The surface that the binder covers is almost entirely helical, a stretch of aromatic and aliphatic side chains interspersed with polar and charged ones. It belongs to an HPt domain-containing protein from Bacteroidota, and the sequence shown may be just one domain of that protein.

Target sequence: MVDLSFLKKFTKEDPQKMKRYISLYLDVAPKTFEEMQRNLKAGDWEQLRINAHSLKPQTDFMGISSLKEELIKIEEAVKLGHYDVVEELFNASLAISTKSEESLREMLGEL

The binder is an 80-residue miniprotein that lays two helices against this surface.

Starting design: SKRAVNRAARGLERAFERHFGLAQFLYANPGAPNRPELGREFVRLFDDFARQIAILGRSQRESEAEVAAGLADPDANDDQ

Every structure and every effect on binding described here is computed, so each is a plausible estimate and none is a measurement. Each design makes one mutation in the binder and is compared with the reference, meaning the best design so far. At first, the reference is the starting design.

The first design carries p.Phe20Asn in binder helix 1, where the phenylalanine lies against target Leu24, Val28 and Gln58. It ranks lower than the reference. No reliable binding arrangement is predicted, so there are no new contacts to inspect. A small polar amide is probably a poor substitute for a ring that covers aliphatic side chains.

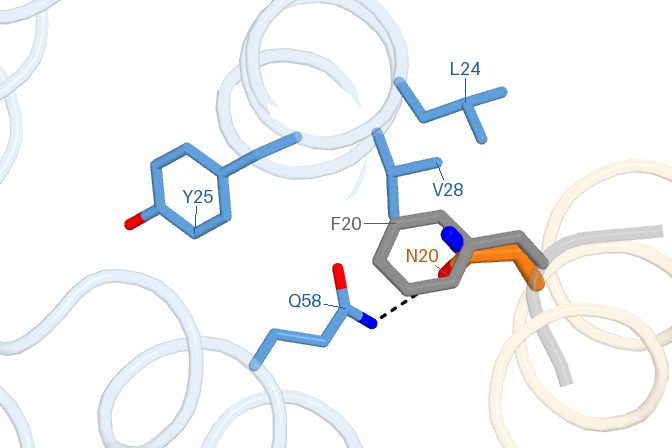
Close-up of p.Phe20Asn, with the old side chain in gray, the new one in orange, and target Leu24, Tyr25, Val28 and Gln58 in blue. Here and below, any dashes link polar atoms that lie close in one sampled model; the text counts only contacts that most of the models share.

The mutation p.Asp79Ser changes a loop residue near the binder's C terminus that has no lasting contact with the target. The ranking is essentially unchanged, and the reference stays. Serine also makes no stable contact, which probably explains the indifference, although elsewhere binder Tyr27 stops packing against target Thr32.

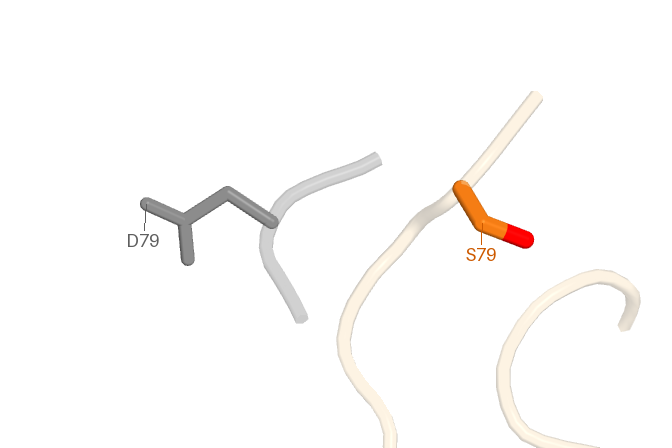
The site of p.Asp79Ser, with the old binder superimposed on the new pose and no target residue near enough to draw.

In binder helix 2, p.Gly39Ile replaces a glycine that makes no consistent contact with the target. This design outperforms the reference in silico and takes its place. The isoleucine only grazes target Gln47 and Ile50, but binder Phe20 now also meets target Tyr25, and binder Phe42 meets target Ser54. Glycine makes helices flexible, so the gain may come from a steadier helix as well as from added nonpolar surface.

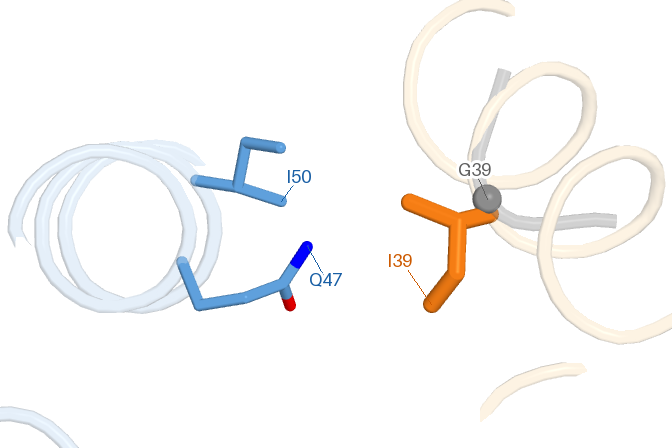
The mutation p.Gly39Ile beside target Gln47 and Ile50.

With Ile39 carried forward, p.Glu13Ile alters a helix 1 glutamate that lightly brushes target Phe10 and Tyr21. The mutation is computed to be strongly unfavorable. The binder can no longer be placed with confidence, and the faint original contacts do not explain so large a drop. Aromatic neighbors alone are evidently no guarantee that a hydrophobic residue will suit a position.

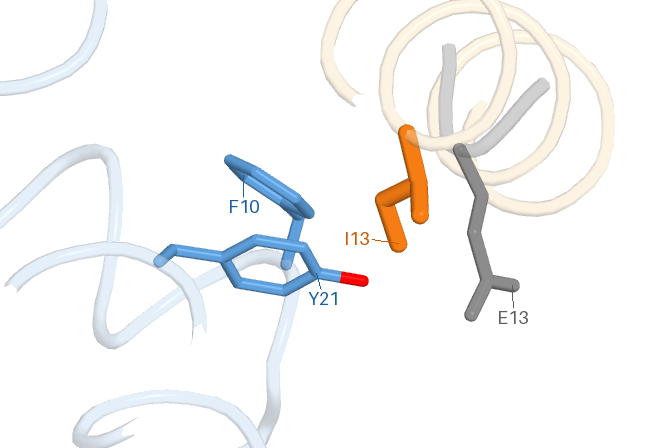
Target Phe10 and Tyr21 at the site of p.Glu13Ile.

One turn along the same helix, p.Glu17His replaces the glutamate that forms a salt bridge with target Arg20. The design ranks about level with the reference and is not kept. Histidine rests against the same arginine, so packing by its ring may make up for the lost charge pair.

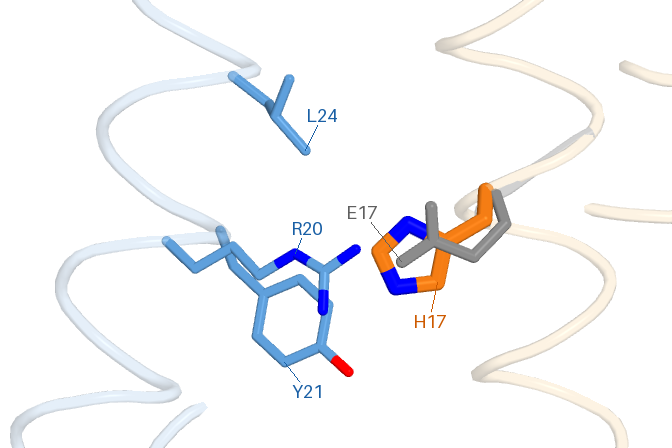
The mutation p.Glu17His with target Arg20, Tyr21 and Leu24.

Binder Phe49, in helix 2, sits against target Pro57, Gln58 and Phe61, and p.Phe49Asn exchanges its ring for a short amide. This design ranks far lower. The prediction settles on no dependable complex, plausibly because asparagine has neither the reach nor the nonpolar area to cover this patch.

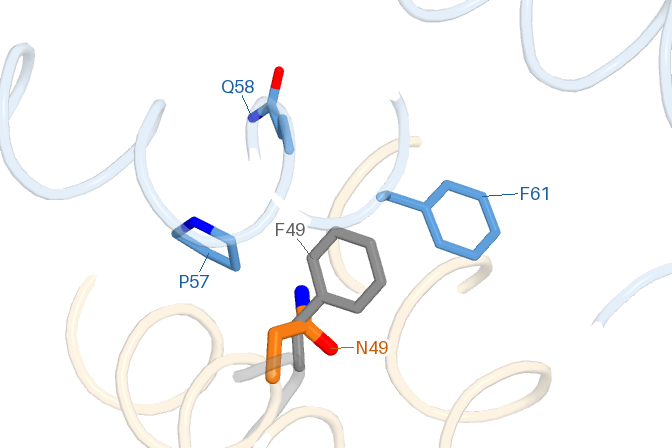
Close-up of p.Phe49Asn with target Pro57, Gln58 and Phe61.

Farther along helix 2, p.Gln60Lys changes a glutamine that lies alongside target Lys9. The design underperforms in silico. The new lysine hardly reaches that residue, the salt bridge from binder Glu64 to target Lys9 disappears, and binder Ile53 loses contact with target Phe61. Repulsion between the two lysines is a likely cause.

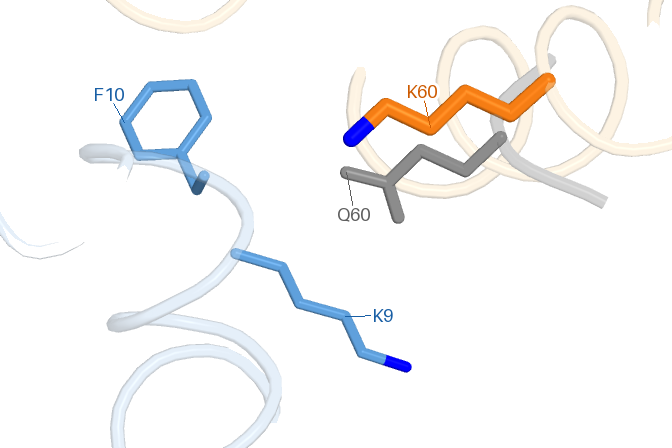
The site of p.Gln60Lys, next to target Lys9 and Phe10.

The mutation p.Phe49Trp enlarges the helix 2 ring that contacts target Pro57, Gln58 and Phe61. It is computed to be highly unfavorable, and no trustworthy pose emerges. Aromatic character by itself seems insufficient here, since the larger indole may not fit the space that a phenyl ring occupies.

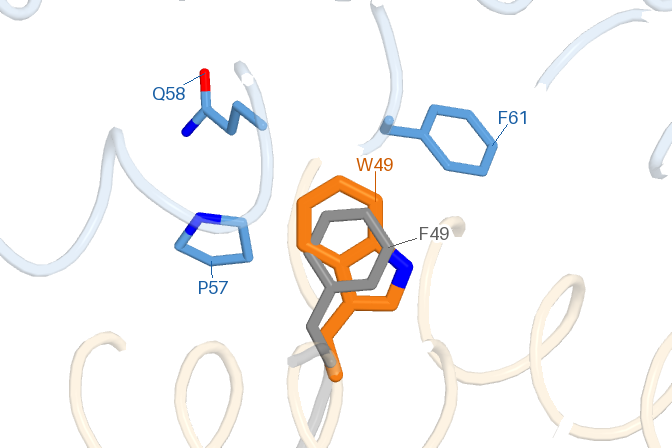
Target Pro57, Gln58 and Phe61 around p.Phe49Trp.

With p.Phe42Leu, an aliphatic side chain replaces a helix 2 ring that rests on target Ser54. The design ranks below the reference. Leucine makes no persistent contact with the target, and a new contact between binder Tyr27 and target Glu35 does not offset the change. The leucine is probably too short to span the gap.

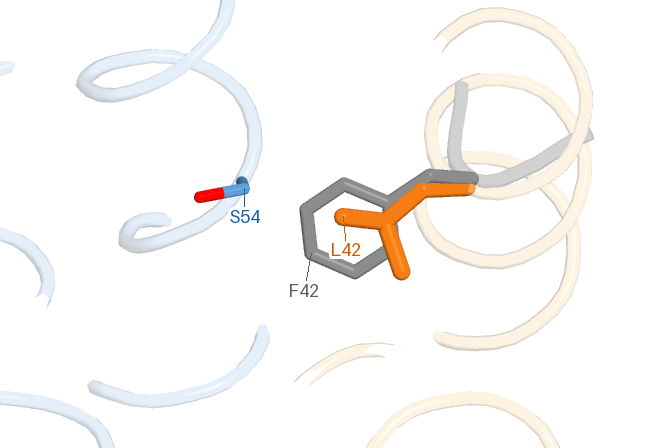
The mutation p.Phe42Leu near target Ser54.

At the neighboring position, p.Val43Leu lengthens a valine that, in the current reference, only skims target Ile50. The change is computed to be unfavorable. Yet leucine packs more fully against that isoleucine, and binder Glu13 gains a hydrogen bond to target Tyr21. These contacts do not account for the result, a reminder that added contact need not improve a design.

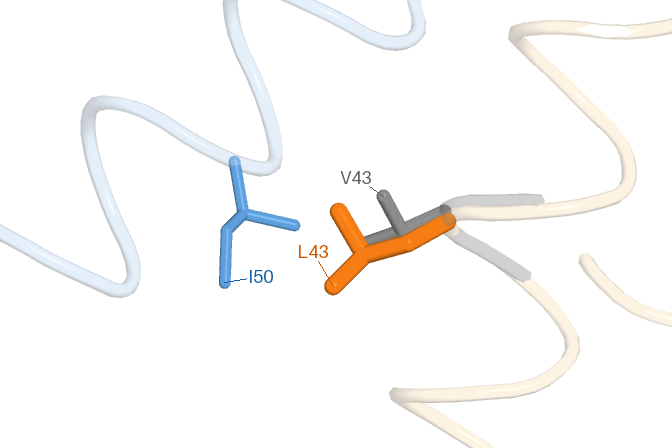
Close-up of p.Val43Leu and target Ile50.

In helix 1, p.Tyr27Leu replaces a tyrosine that leans on target Lys31 and Thr32 and forms a hydrogen bond with the threonine. The design ranks far higher and becomes the reference. Leucine packs against target Val28 and Lys31, and binder Gln24 now reaches that valine too. A compact aliphatic group may fit the valine and the hydrocarbon stem of the lysine better than the ring does. The lost hydrogen bond may be worth little, since water can often supply a substitute.

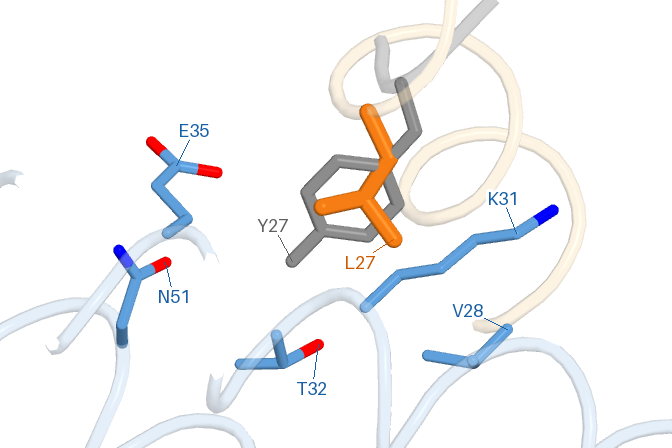
The site of p.Tyr27Leu among target Val28, Lys31, Thr32, Glu35 and Asn51.

On a binder that now holds Ile39 and Leu27, p.Ile53Phe changes a helix 2 residue nestled among target Phe6, Pro57, Asp60 and Phe61. It underperforms in silico by a wide margin. Of those partners the ring keeps only Phe6 and Asp60, and binder Phe49 loses target Gln58, although binder Glu13 gains a hydrogen bond to target Tyr21. The ring is probably too bulky for this niche and shifts the helix.

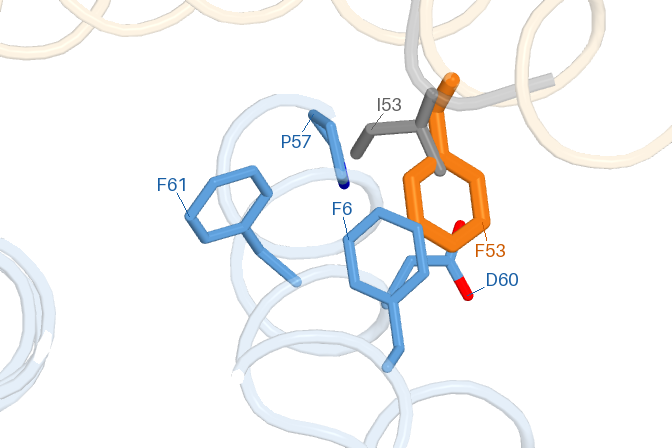
The mutation p.Ile53Phe with target Phe6, Pro57, Asp60 and Phe61.

The next design, p.Phe49Ile, puts a branched aliphatic residue where the helix 2 ring meets target Pro57, Gln58 and Phe61. It ranks much lower than the reference. Isoleucine retains only the proline. In helix 1, binder Leu12 loses target Phe61 and binder Phe16 loses target Tyr21 and Leu24, while binder Glu13 picks up target Phe10, Lys17 and Tyr21. This suggests that the shape of the phenyl ring helps seat both helices, and that hydrophobicity alone cannot do so.

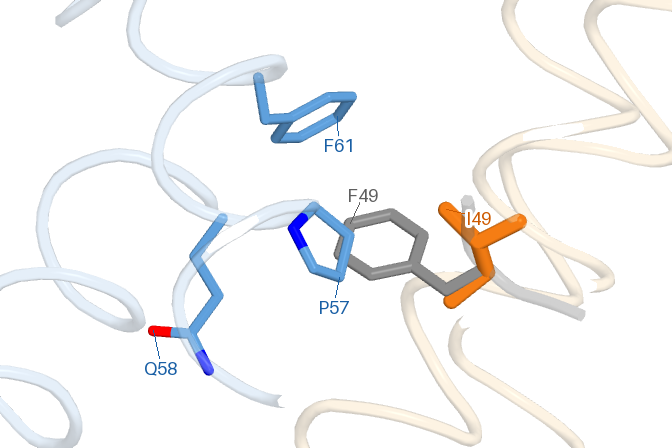
View of p.Phe49Ile facing target Pro57, Gln58 and Phe61.

Binder Ala50, also in helix 2, touches target Pro57, and p.Ala50Tyr swaps its methyl group for a phenolic side chain. The mutation is computed to be very unfavorable. Tyrosine keeps the proline contact and adds a hydrogen bond to target Asp60, and binder Glu13 again gains partners. However, binder Asp47, Phe49 and Ile53 lose their contacts with target His53, Gln58 and Pro57, respectively. The large ring probably acts as a wedge where the two proteins lie close together.

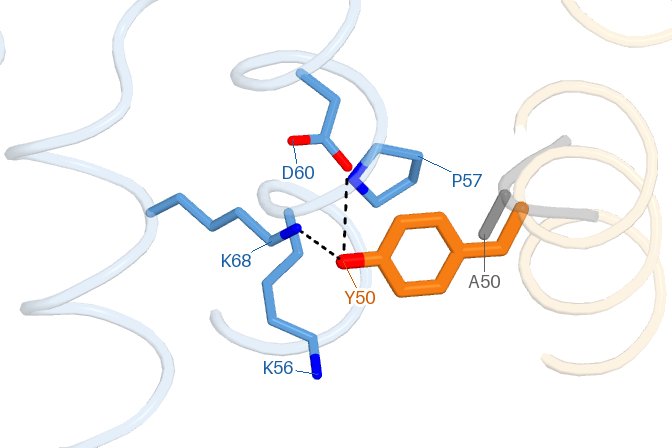
Target Lys56, Pro57, Asp60 and Lys68 around p.Ala50Tyr.

In helix 1, p.Phe20Ser removes the ring that now covers target Leu24, Tyr25, Val28 and Gln58. The design ranks far below the reference, and its placement on the target is uncertain. As with asparagine at this position, a small polar residue presumably leaves a largely hydrophobic patch unfilled.

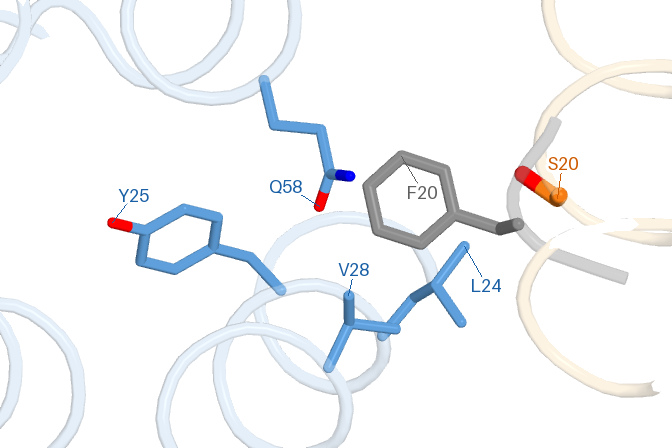
Close-up of p.Phe20Ser with target Leu24, Tyr25, Val28 and Gln58.

In helix 2, p.Phe46Thr removes a ring that lies across target Ile50, His53 and Ser54. This design greatly outperforms the reference in silico and replaces it. Threonine keeps target His53 and Ser54 and trades the isoleucine for target Pro57. A small, partly polar side chain may suit the histidine and serine better and let the helix settle more comfortably. The value of an interface phenylalanine evidently depends on its surroundings.

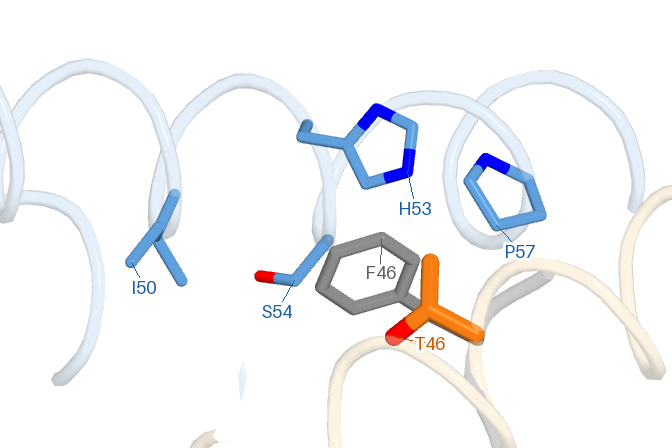
The mutation p.Phe46Thr opposite target Ile50, His53, Ser54 and Pro57.

With Thr46 retained in the binder, p.Phe49Glu introduces a charge where the ring contacts target Pro57, Gln58 and Phe61. The design ranks lower. Glutamate still reaches the proline and phenylalanine but not the glutamine, and binder Ala50 loses target Pro57. Elsewhere, binder Asn6 gains a hydrogen bond to target Lys12, and binder Val43 packs against target Ile50. The glutamate's methylene groups may mimic part of the ring, while its carboxylate is probably costly to bury. Because the reference has changed, this milder drop does not show that glutamate beats the other replacements here.

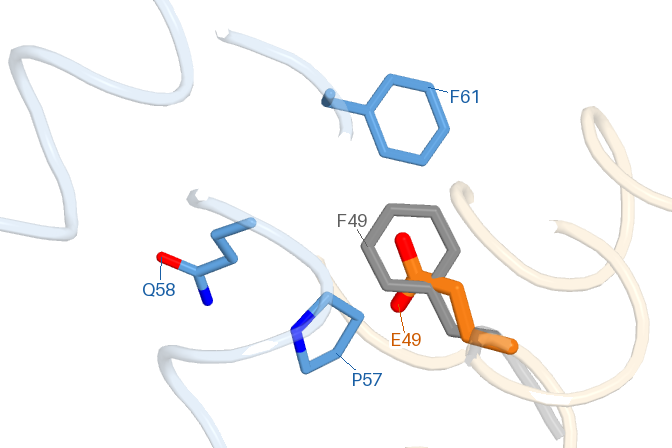
The site of p.Phe49Glu beside target Pro57, Gln58 and Phe61.

Near the start of helix 1, p.Asn6Glu changes an asparagine in marginal contact with target Lys12. The mutation is computed to be roughly neutral and is not carried forward. Glutamate likewise only grazes the lysine, which lies in a loop, so the opposite charges probably remain too loosely associated to matter.

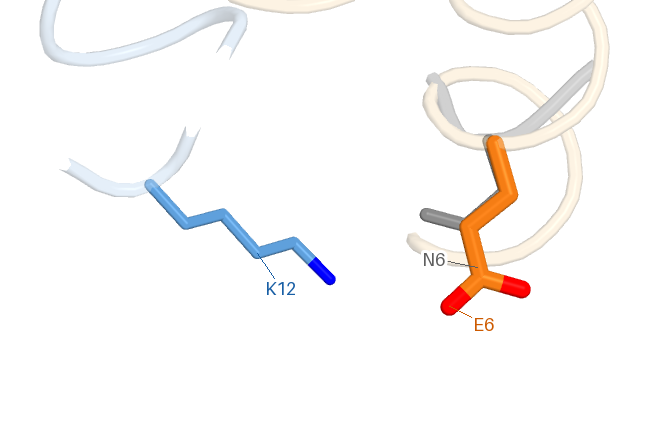
The mutation p.Asn6Glu near target Lys12.

The best design overall combines p.Gly39Ile, p.Tyr27Leu and p.Phe46Thr. It ranks far higher than the starting design, and its interface is predicted with confidence.

Final design: SKRAVNRAARGLERAFERHFGLAQFLLANPGAPNRPELIREFVRLTDDFARQIAILGRSQRESEAEVAAGLADPDANDDQ

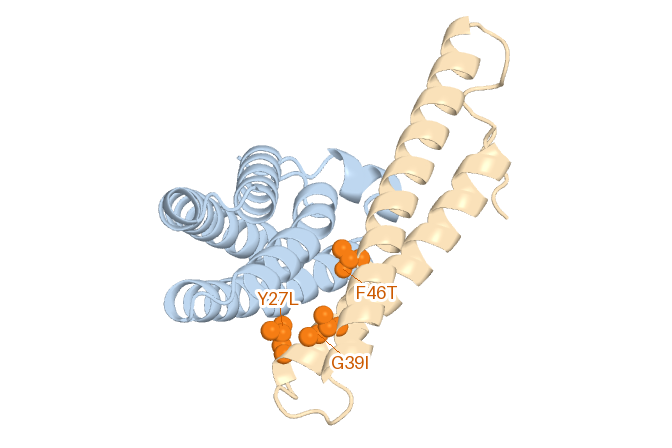
The whole final complex, with the target in pale blue, the binder in pale orange, and the side chains that differ from the start as orange spheres.

Against this target, the predictions favor a closely fitted hydrophobic core shared by both binder helices. Binder Phe20 covers the patch around target Leu24, Tyr25 and Val28, while binder Phe49, Ala50 and Ile53 fit around target Pro57 and Phe61. Phenylalanine ranks above every alternative tried at binder positions 20 and 49, and alanine at 50 and isoleucine at 53 rank far above their aromatic replacements. Binder Ala9, Leu12, Phe16 and Leu56 extend the modelled core over target Phe6, Phe10, Tyr21, Leu24 and Phe61, although no design tests them.

Around this core, the preferred side chain depends on the site. The predictions favor leucine at binder position 27 against target Val28 and Lys31, and a small threonine at binder position 46 against target His53, Ser54 and Pro57. They also favor binder Ile39, which rests on target Ile50 in the final complex, and the reach of binder Phe42 toward target Ser54.

Polar contacts complete the modelled interface. Binder Glu17, Arg35 and Glu64 form salt bridges with target Arg20, Glu35 and Lys9, respectively, although histidine serves about as well in the first pairing. Binder His19, Gln24 and Asp47 form hydrogen bonds with target Gln58, Asp27 and His53, in that order.

On the binder, the predictions argue against small polar residues at position 20, a change of shape or polarity at 49, large rings at 50 and 53, and a positive charge at 60 facing target Lys9. They also disfavor isoleucine at binder position 13 and leucine at 42 or 43, so a hydrophobic side chain is expected to help only where its size and shape suit the site.